A binder for this site has to cover nonpolar side chains on helices, strands and loops while also accommodating the charged groups and exposed backbone that lie among them. The target is an N-acetyltransferase from Bacillota, possibly a single domain of it, and the binder is a 122-residue nanobody. All structures and binding outcomes described here are predicted, not measured.

Target sequence: MTYQLEENRILATDEHGTELGELNFTQNGDEWIITHVGVSVAARRKGLGGALVQKAVQYARDKHKKITPLCSFAVSEFANNPSYKSVLAE

Starting nanobody: EVQLVESGGGVVQPGGSLRLSCAASGFTSPPNFMYWYRQAAGIERELIASISKRGRAKYVDSVKGRFTISRDNSENTMYLQMNSLRAEDTGLYYCAALTKDPNPDNLIKLYWGQGTLVTVSS

Modelled complex:
């Protein structure tokens, strides 16, 4: 599983380069607004959606960004993961 | 005890307007984010609007330009102004709040209201 940070997207691909899922976000200064998390059915059952949000949190920490969870999945992931508190936007 | 209580739902004709309120109580400080979700019969609950503690609002495309979210932190109340209502806006509307818990658990918590019904019909 490979993750790639793009300007407005985190892309997850398998060892063959097949896109398995993505996290979309917009940027406003130091704020990343997560607007969508999309995964294939098989990758959804393997927790790829949660892994994409975790990667967004890791990248945001490294880049000193704060995250606004705007989509239902992202809201739930933040509610279930206390370690994400450090990057939750105001 | 934290509570979120929605009000303002009712029956309205297509093209009409409604204003929903969500009264929040029991929070030690204003929540980081508050949200409106809606649920039509037989469909999963969907997030339609969010507002941050600082008043930054975001909307999904289906309501953009018709709905306006706002909040008054001094009264711990959030609002949803719904204009140009359509039959497909019919459903239960839920308030939700996401907050950092200052408690020793160091949790992020998501709280829900009970829902208020909006019916758009002639």
């Amino acid at each position: 599983m490979t993750y790639q940070l793009e300007e407005n997207r985190i892309l997850a691909t398998d060892e063959h380069g097949t896109e398995l899922g993505e996290l979309n976000f917009t940027q406003n200064g130091d704020e990343w607004i997560i607007t969508h998390v999309g995964v294939s059915v098989a990758a959804r059952r393997k927790g790829l959606g949660g892994a994409l949000v975790q990667k967004a949190v890791q990248y945001a920490r490294d880049k000193h960004k704060k995250i606004t969870p705007l989509c239902s999945f992202a809201v739930s992931e933040f509610a279930n993961n206390p370690s994400y508190k450090s990057v939750l936007a105001e | 005890e934290v509570q979120l209580v929605e009000s303002g739902g009712g029956v309205v004709q297509p093209g009409g307007s409604l204003r929903l309120s969500c009264a929040a109580s029991g929070f030690t400080s204003p929540p980081n984010f508050m949200y409106w979700y809606r649920q039509a019969a037989g469909i999963e609950r969907e997030l339609i609007a969010s507002i941050s503690k600082r008043g930054r609002a975001k909307y999904v495309d289906s309501v953009k330009g018709r709905f306006t979210i706002s909040r008054d932190n001094s009264e711990n109340t959030m609002y949803l102004q719904m204009n140009s209502l359509r039959a497909e806006d019919t459903g239960l509307y839920y308030c939700a709040a996401l907050t950092k818990d200052p408690n020793p658990d160091n949790l992020i918590k998501l709280y829900w209201g009970q829902g208020t019904l909006v019916t758009v019909s002639s």

Residues are numbered sequentially along each chain, not by an antibody scheme. Each variant carries mutations in the binder and is made from, and compared with, the running best, initially the starting nanobody.

L107T alters a CDR3 leucine that rests against target Pro82. Predicted binding goes up, and the variant becomes the running best. Thr107 keeps the proline contact, although binder Lys100 loses its hydrogen bond to the backbone of target Leu88. A smaller, more polar residue may suit this spot, but the contacts do not explain the gain.

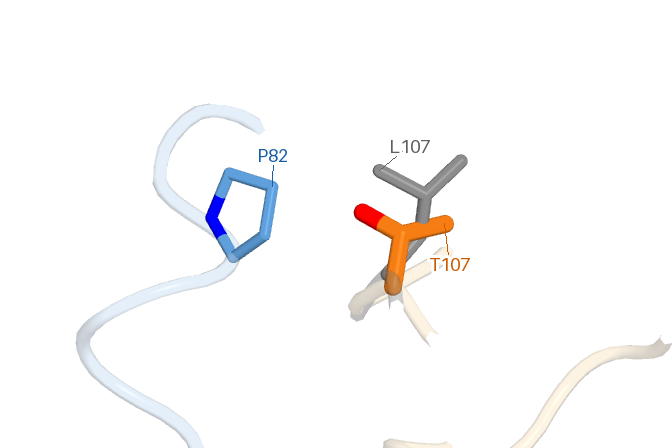
L107T beside target Pro82, with the old side chain in gray, the new one in orange and the target in blue. These views use one predicted model apiece and draw its polar contacts as dashes; the text counts only contacts that most of the models share.

N32W and L98F are made together. In CDR1, Asn32 touches target Leu88 and hydrogen-bonds to the backbone of Ala89, while Leu98 in CDR3 lies against target Ala79 and Leu88. Introducing the pair sharply decreases predicted affinity. The model no longer places the binder reliably, perhaps because one or both aromatic rings are too bulky.

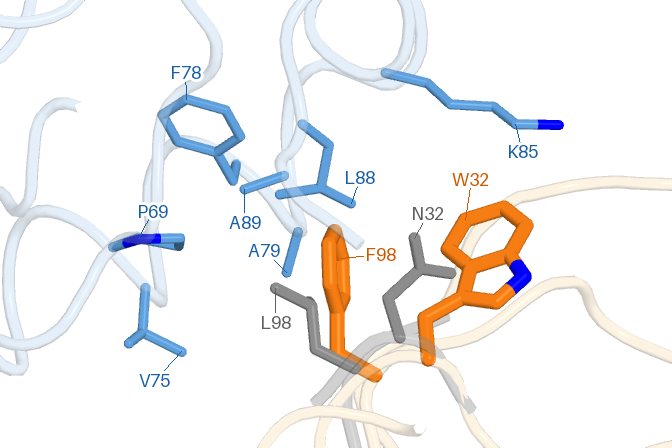
N32W and L98F, with target residues including Ala79, Leu88 and Ala89.

I108V shortens a CDR3 side chain that contacts target Phe78, Ala79, Pro82, Tyr84 and Lys85. The computed effect is a looser hold on the target. Val108 retains Phe78, Ala79 and Lys85 but no longer reaches Pro82 or Tyr84. Binder Asn32 also loses its bond to target Ala89, and binder Leu110 its contact with target Ala79. The extra carbon of isoleucine probably helps fill this helical patch.

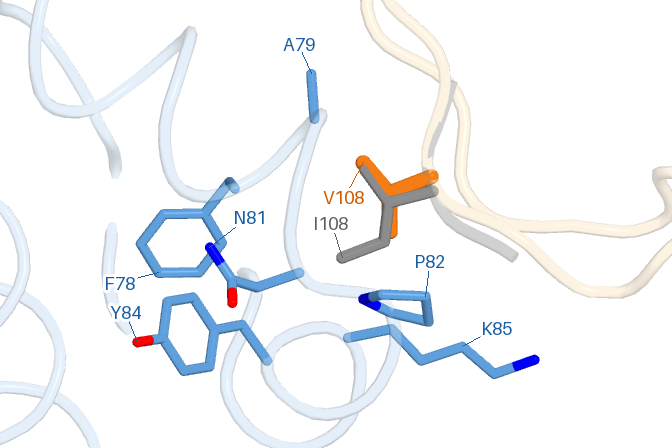
I108V among target Phe78, Ala79, Pro82, Tyr84 and Lys85.

L110V changes the CDR3 leucine that covers target Val75 and Ala79. The mutation greatly weakens predicted binding, and no dependable pose emerges. Valine is shorter and branches nearer the backbone, so it may fail to span these small nonpolar side chains.

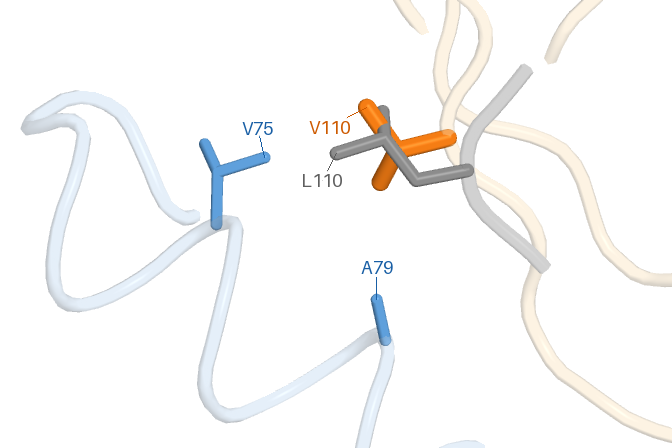
L110V next to target Val75 and Ala79.

N106T replaces a CDR3 asparagine whose backbone hydrogen-bonds to target Lys85. With this mutation, modelled binding holds about steady, and the running best is retained. Thr106 only grazes the lysine, suggesting that little depends on having asparagine here.

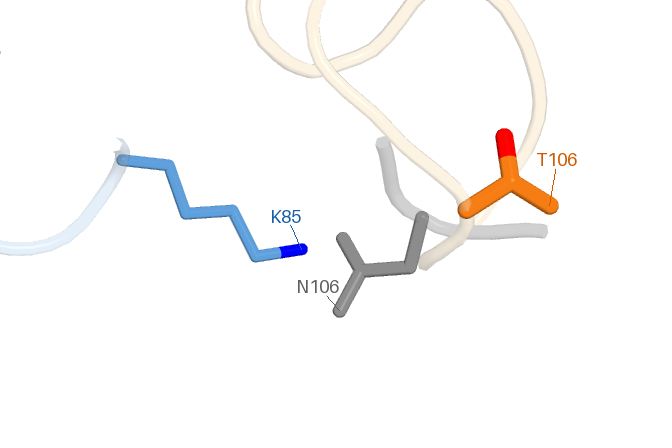
N106T beside target Lys85.

R54Y is combined with L98F. Arg54 in CDR2 has only marginal contact with target Glu90, whereas binder Leu98 sits on target Ala79 and Leu88. Predicted binding goes down steeply, and the binder's placement becomes uncertain. Both variants containing Phe98 fare alike, which points to crowding there, although neither tests that mutation alone.

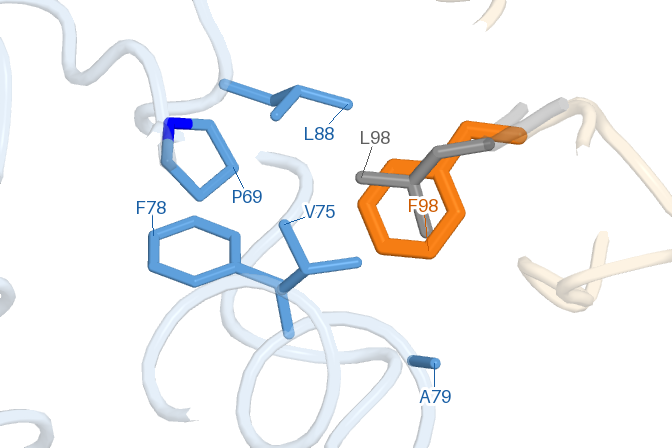
L98F with target Pro69, Val75, Phe78, Ala79 and Leu88.

S52N and K100Q both affect partners of target Glu90. Ser52 in CDR2 hydrogen-bonds to its backbone, and Lys100 in CDR3 forms a salt bridge with it while leaning on target Lys85. Introducing both mutations decreases computed affinity. Asn52 scarcely reaches the glutamate, while Gln100 bonds to the backbone of target Lys85 and touches Lys85 and Leu88. Binder Leu98 loses its own contact with Leu88. The new interactions apparently do not make up for those lost, but the cost cannot be assigned to either mutation.

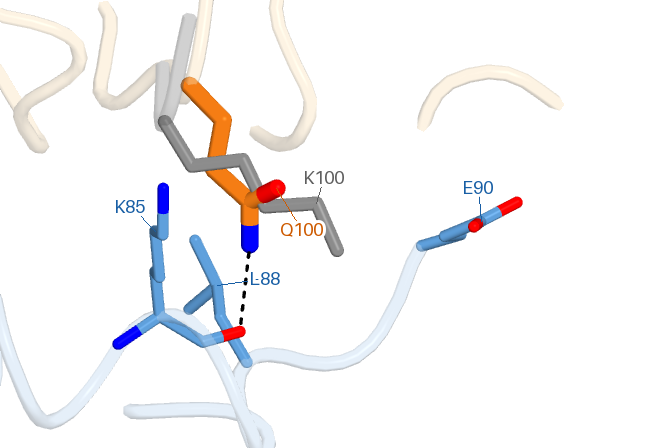
K100Q near target Lys85, Leu88 and Glu90.

R56G and L110Y replace, respectively, a CDR2 arginine salt-bridged to target Glu31 and the leucine over target Val75 and Ala79. Together they markedly weaken predicted binding, leaving no trustworthy pose. The lost charge pair, a more flexible CDR2 or an oversized ring at position 110 could each contribute.

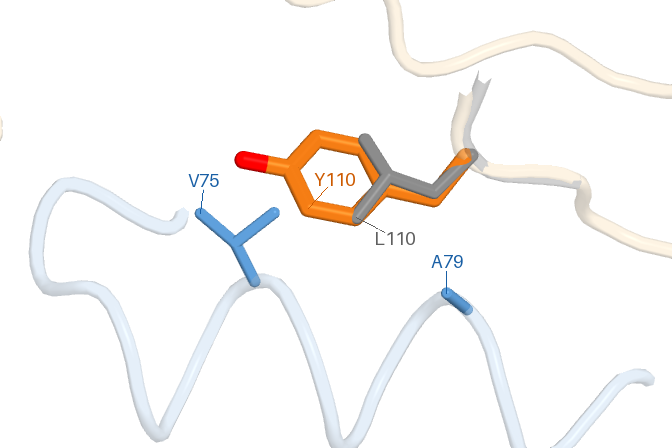
L110Y next to target Val75 and Ala79.

N32F and Y35R both fall in CDR1. Asn32 engages target Leu88 and the Ala89 backbone, while Tyr35 hydrogen-bonds to the backbone of target Pro69 and touches Val75. With these mutations, predicted binding weakens severely, and the complex cannot be modelled with confidence. Phenylalanine cannot make the asparagine's side-chain hydrogen bonds, and arginine brings charge to a largely nonpolar patch, so either could be responsible.

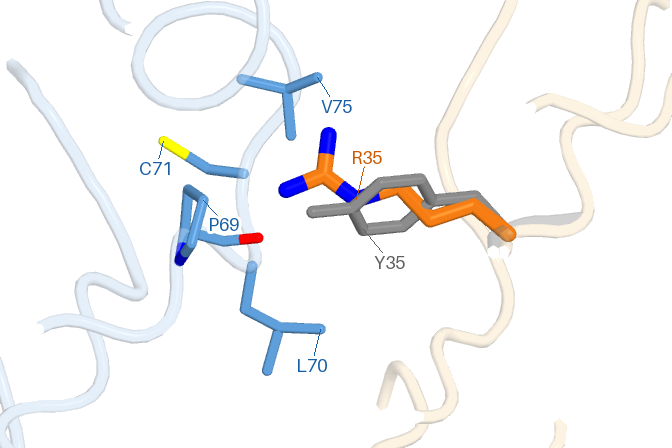
Y35R, with the variant laid onto the earlier design's pose, near target Pro69, Leu70, Cys71 and Val75.

K58L exchanges a CDR2 lysine that lies across target Ile33 and Leu70. The predicted hold on the target is tighter, and the mutation joins L107T in the running best. Leu58 touches the same residues, and binder Arg56 gains contact with target Asn28. The lysine was probably serving as a hydrocarbon chain, a role leucine can fill without bringing a charge near nonpolar groups.

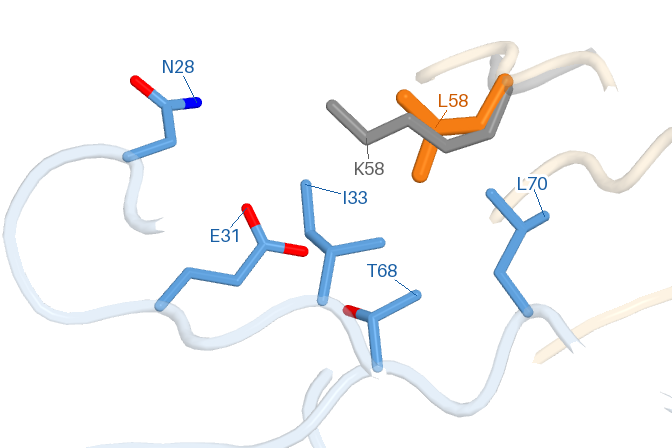
K58L with target residues including Asn28, Ile33 and Leu70.

N103S alters a CDR3 residue that has no persistent contact with the target. Computed binding stays essentially where it was, and the mutation is not kept. Ser103 likewise finds no steady partner, which fits the neutral result, although binder Asn106 now rests against target Lys85.

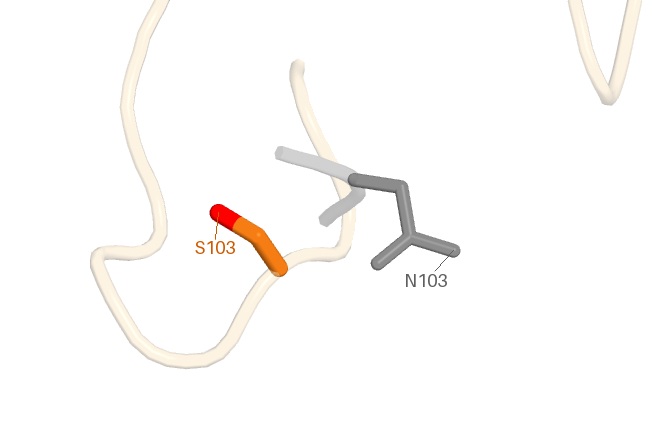
N103S, with no target residue close enough to be drawn.

R56H is paired with N106T. Binder Arg56 touches target Asn28 and forms a salt bridge with Glu31, and binder Asn106 hydrogen-bonds to target Lys85. Introducing these mutations lowers expected affinity. His56 makes only glancing contact with the arginine's partners, and Thr106 touches the lysine without the bond. Because N106T alone is about neutral in an earlier background, the shorter, mostly uncharged histidine is the likelier cause.

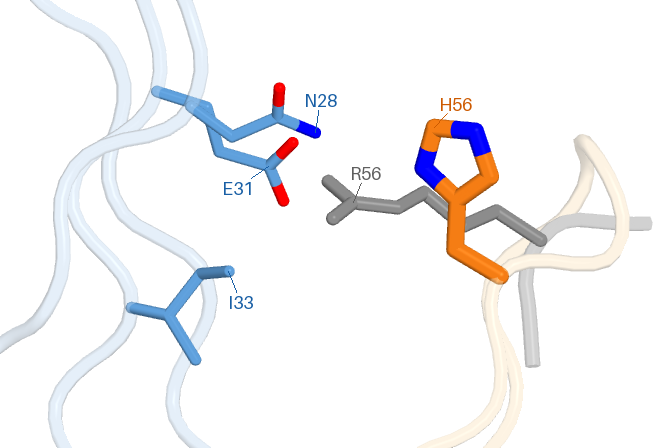
R56H near target Asn28, Glu31 and Ile33.

F33P and N106G are made together. Phe33 in CDR1 spreads over target Thr68, Pro69, Leu88 and Ala89, while binder Asn106 bonds to target Lys85. The modelled hold becomes much tighter, and both mutations enter the running best. Pro33 touches only target Thr68, and Gly106 bonds to Lys85 through its own backbone. Binder Asn32 leaves target Leu88 but gains a hydrogen bond to Thr68 and packing against Ala89 and Glu90. In the binder's framework, Leu47 loses contact with target Leu70 and a backbone hydrogen bond to Ser72. The compact, rigid proline may let its neighbour Asn32 settle more favorably, although a contribution from the glycine cannot be excluded.

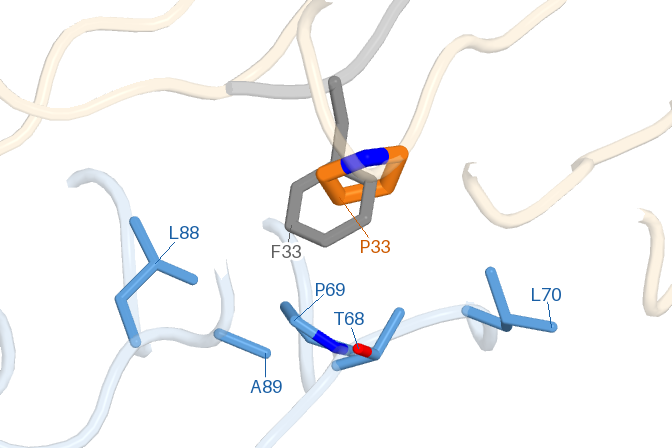
F33P with target Thr68, Pro69, Leu70, Leu88 and Ala89.

T107L restores the original leucine where threonine touches target Pro82. The reversal weakens predicted binding. Leu107 still meets the proline, while binder Lys100 loses its packing against target Glu90. Threonine is thus preferred in two backgrounds, possibly through an effect on how CDR3 sits.

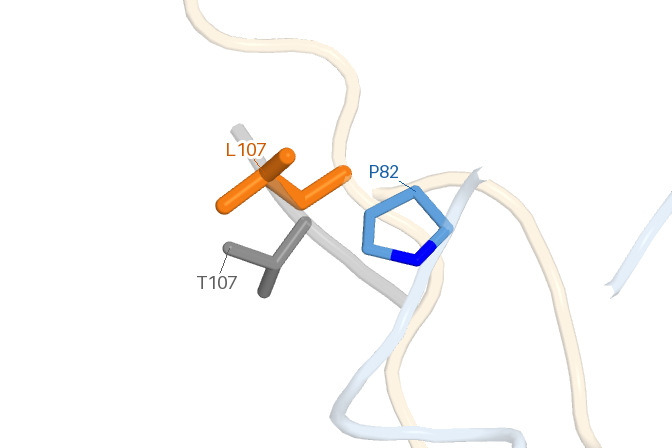
T107L beside target Pro82, with the old binder laid onto the new pose.

T99E changes a CDR3 threonine that only brushes target Leu88. With glutamate here, computed binding weakens. Glu99 finds no stable partner, and the pose shifts. Binder Asn32 loses its bond to target Thr68 and its packing on Ala89, and binder Pro33 also leaves Thr68. Instead, binder Leu47 meets target Leu70, and binder Ser52 and Lys53 meet target Glu90. An unpaired charge beside the interface may be unseating CDR1.

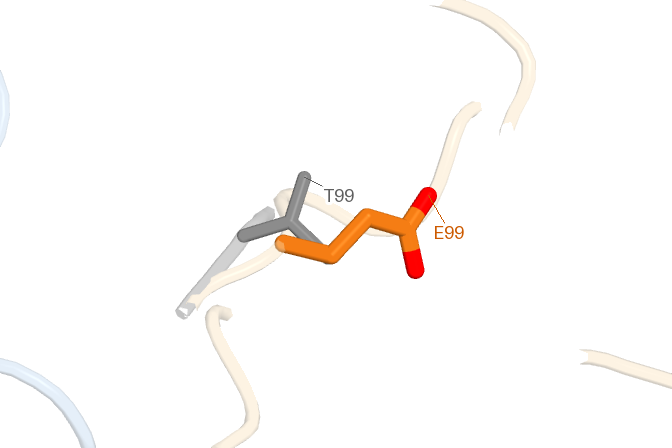
T99E, with the old binder laid onto the new pose and no target residue close enough to be drawn.

P33H replaces the CDR1 proline resting on target Thr68. Predicted binding goes down substantially. His33 itself reaches more of the target, touching Thr68, Leu88 and Ala89 and bonding to the Ala89 backbone. Binder Lys53 gains a salt bridge to target Glu90, and binder Leu47 contacts target Leu70. However, binder Asn32 gives up its bond to target Thr68 and its hold on Ala89, bonding to Glu90 instead. Like phenylalanine, histidine seems to gain its own contacts at its neighbour's expense.

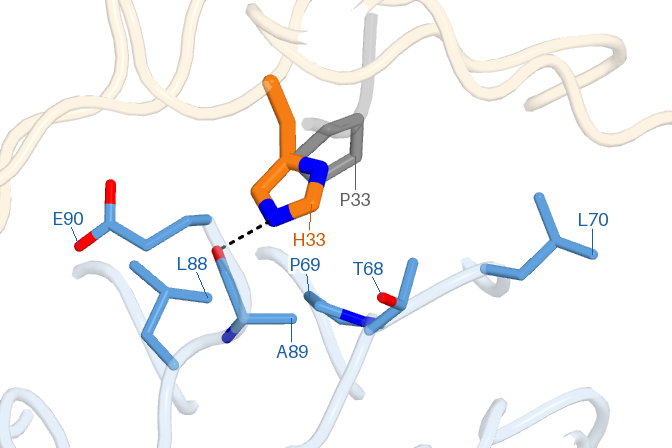
P33H with target residues including Thr68, Leu88, Ala89 and Glu90.

Y35P removes the tyrosine that bonds to the backbone of target Pro69 and lies against Val75. Introducing it greatly decreases predicted affinity. The binder adopts a different pose, in which Pro35 touches target Leu70. Proline offers neither the reach of the aromatic ring nor its hydroxyl, and it may also distort the local backbone.

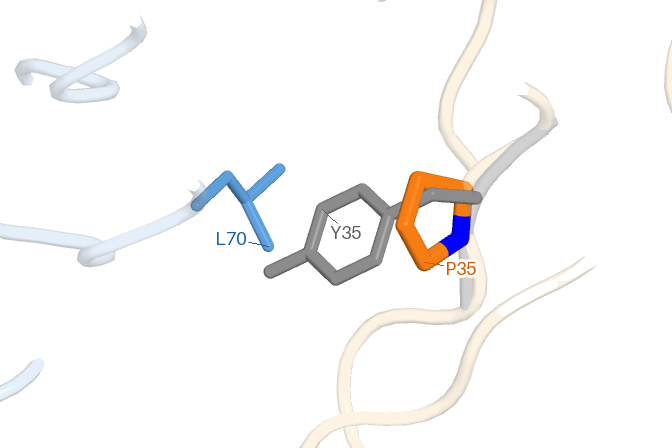
Y35P near target Leu70, with the old binder laid onto the new pose.

The best design overall carries F33P, K58L, N106G and L107T. It is predicted to bind far better than the starting nanobody, and its interface is modelled with confidence.

Final nanobody: EVQLVESGGGVVQPGGSLRLSCAASGFTSPPNPMYWYRQAAGIERELIASISKRGRALYVDSVKGRFTISRDNSENTMYLQMNSLRAEDTGLYYCAALTKDPNPDGTIKLYWGQGTLVTVSS

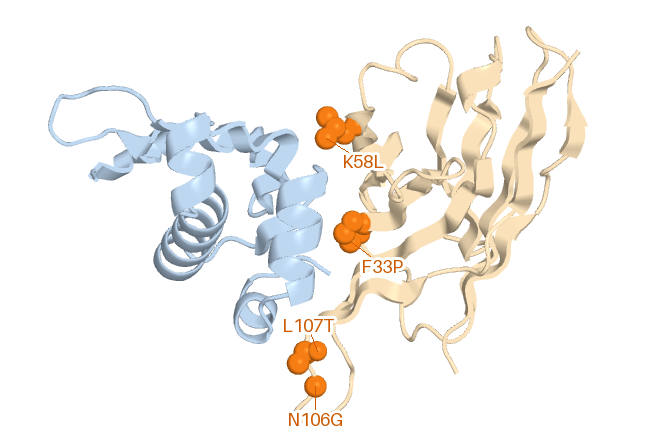
The whole final complex, with the target in pale blue, the binder in pale orange and the side chains that differ from the start as orange spheres.

The predictions favor a binder that meets this target's nonpolar patches with closely fitted aliphatic side chains. In the final model, binder Ile108 lies against target Phe78, Tyr84, Lys85 and Leu88, binder Leu110 against target Val75, and binder Leu98 against target Pro69 and Ala79. Binder Leu58, preferred over lysine, now covers target Thr35, Leu70 and Cys71. In CDR1 they favor Tyr35, which bonds to the target backbone at Pro69, and a compact Pro33 beside Asn32, which bonds to target Thr68 and the Ala89 backbone. In CDR3, threonine is preferred to leucine at position 107, while positions 103 and 106 tolerate the small residues tried.

Positive charge appears best placed near the target's glutamates. Binder Lys100 pairs with target Glu90, and in the final model binder Arg54 pairs with target Glu31 while binder Arg56 lies over target Ile33 and Leu70. Support for these residues, as for Asn32 and Leu98, rests on contacts and paired mutations and is therefore less certain. The predictions disfavor shortening binder Ile108 or Leu110 to valine, replacing Tyr35, and placing histidine at position 33 or glutamate at 99, and probably also aromatic bulk at 32, 98 or 110. Extra contacts at one position appear to help little when they displace a neighbour's hydrogen bonds.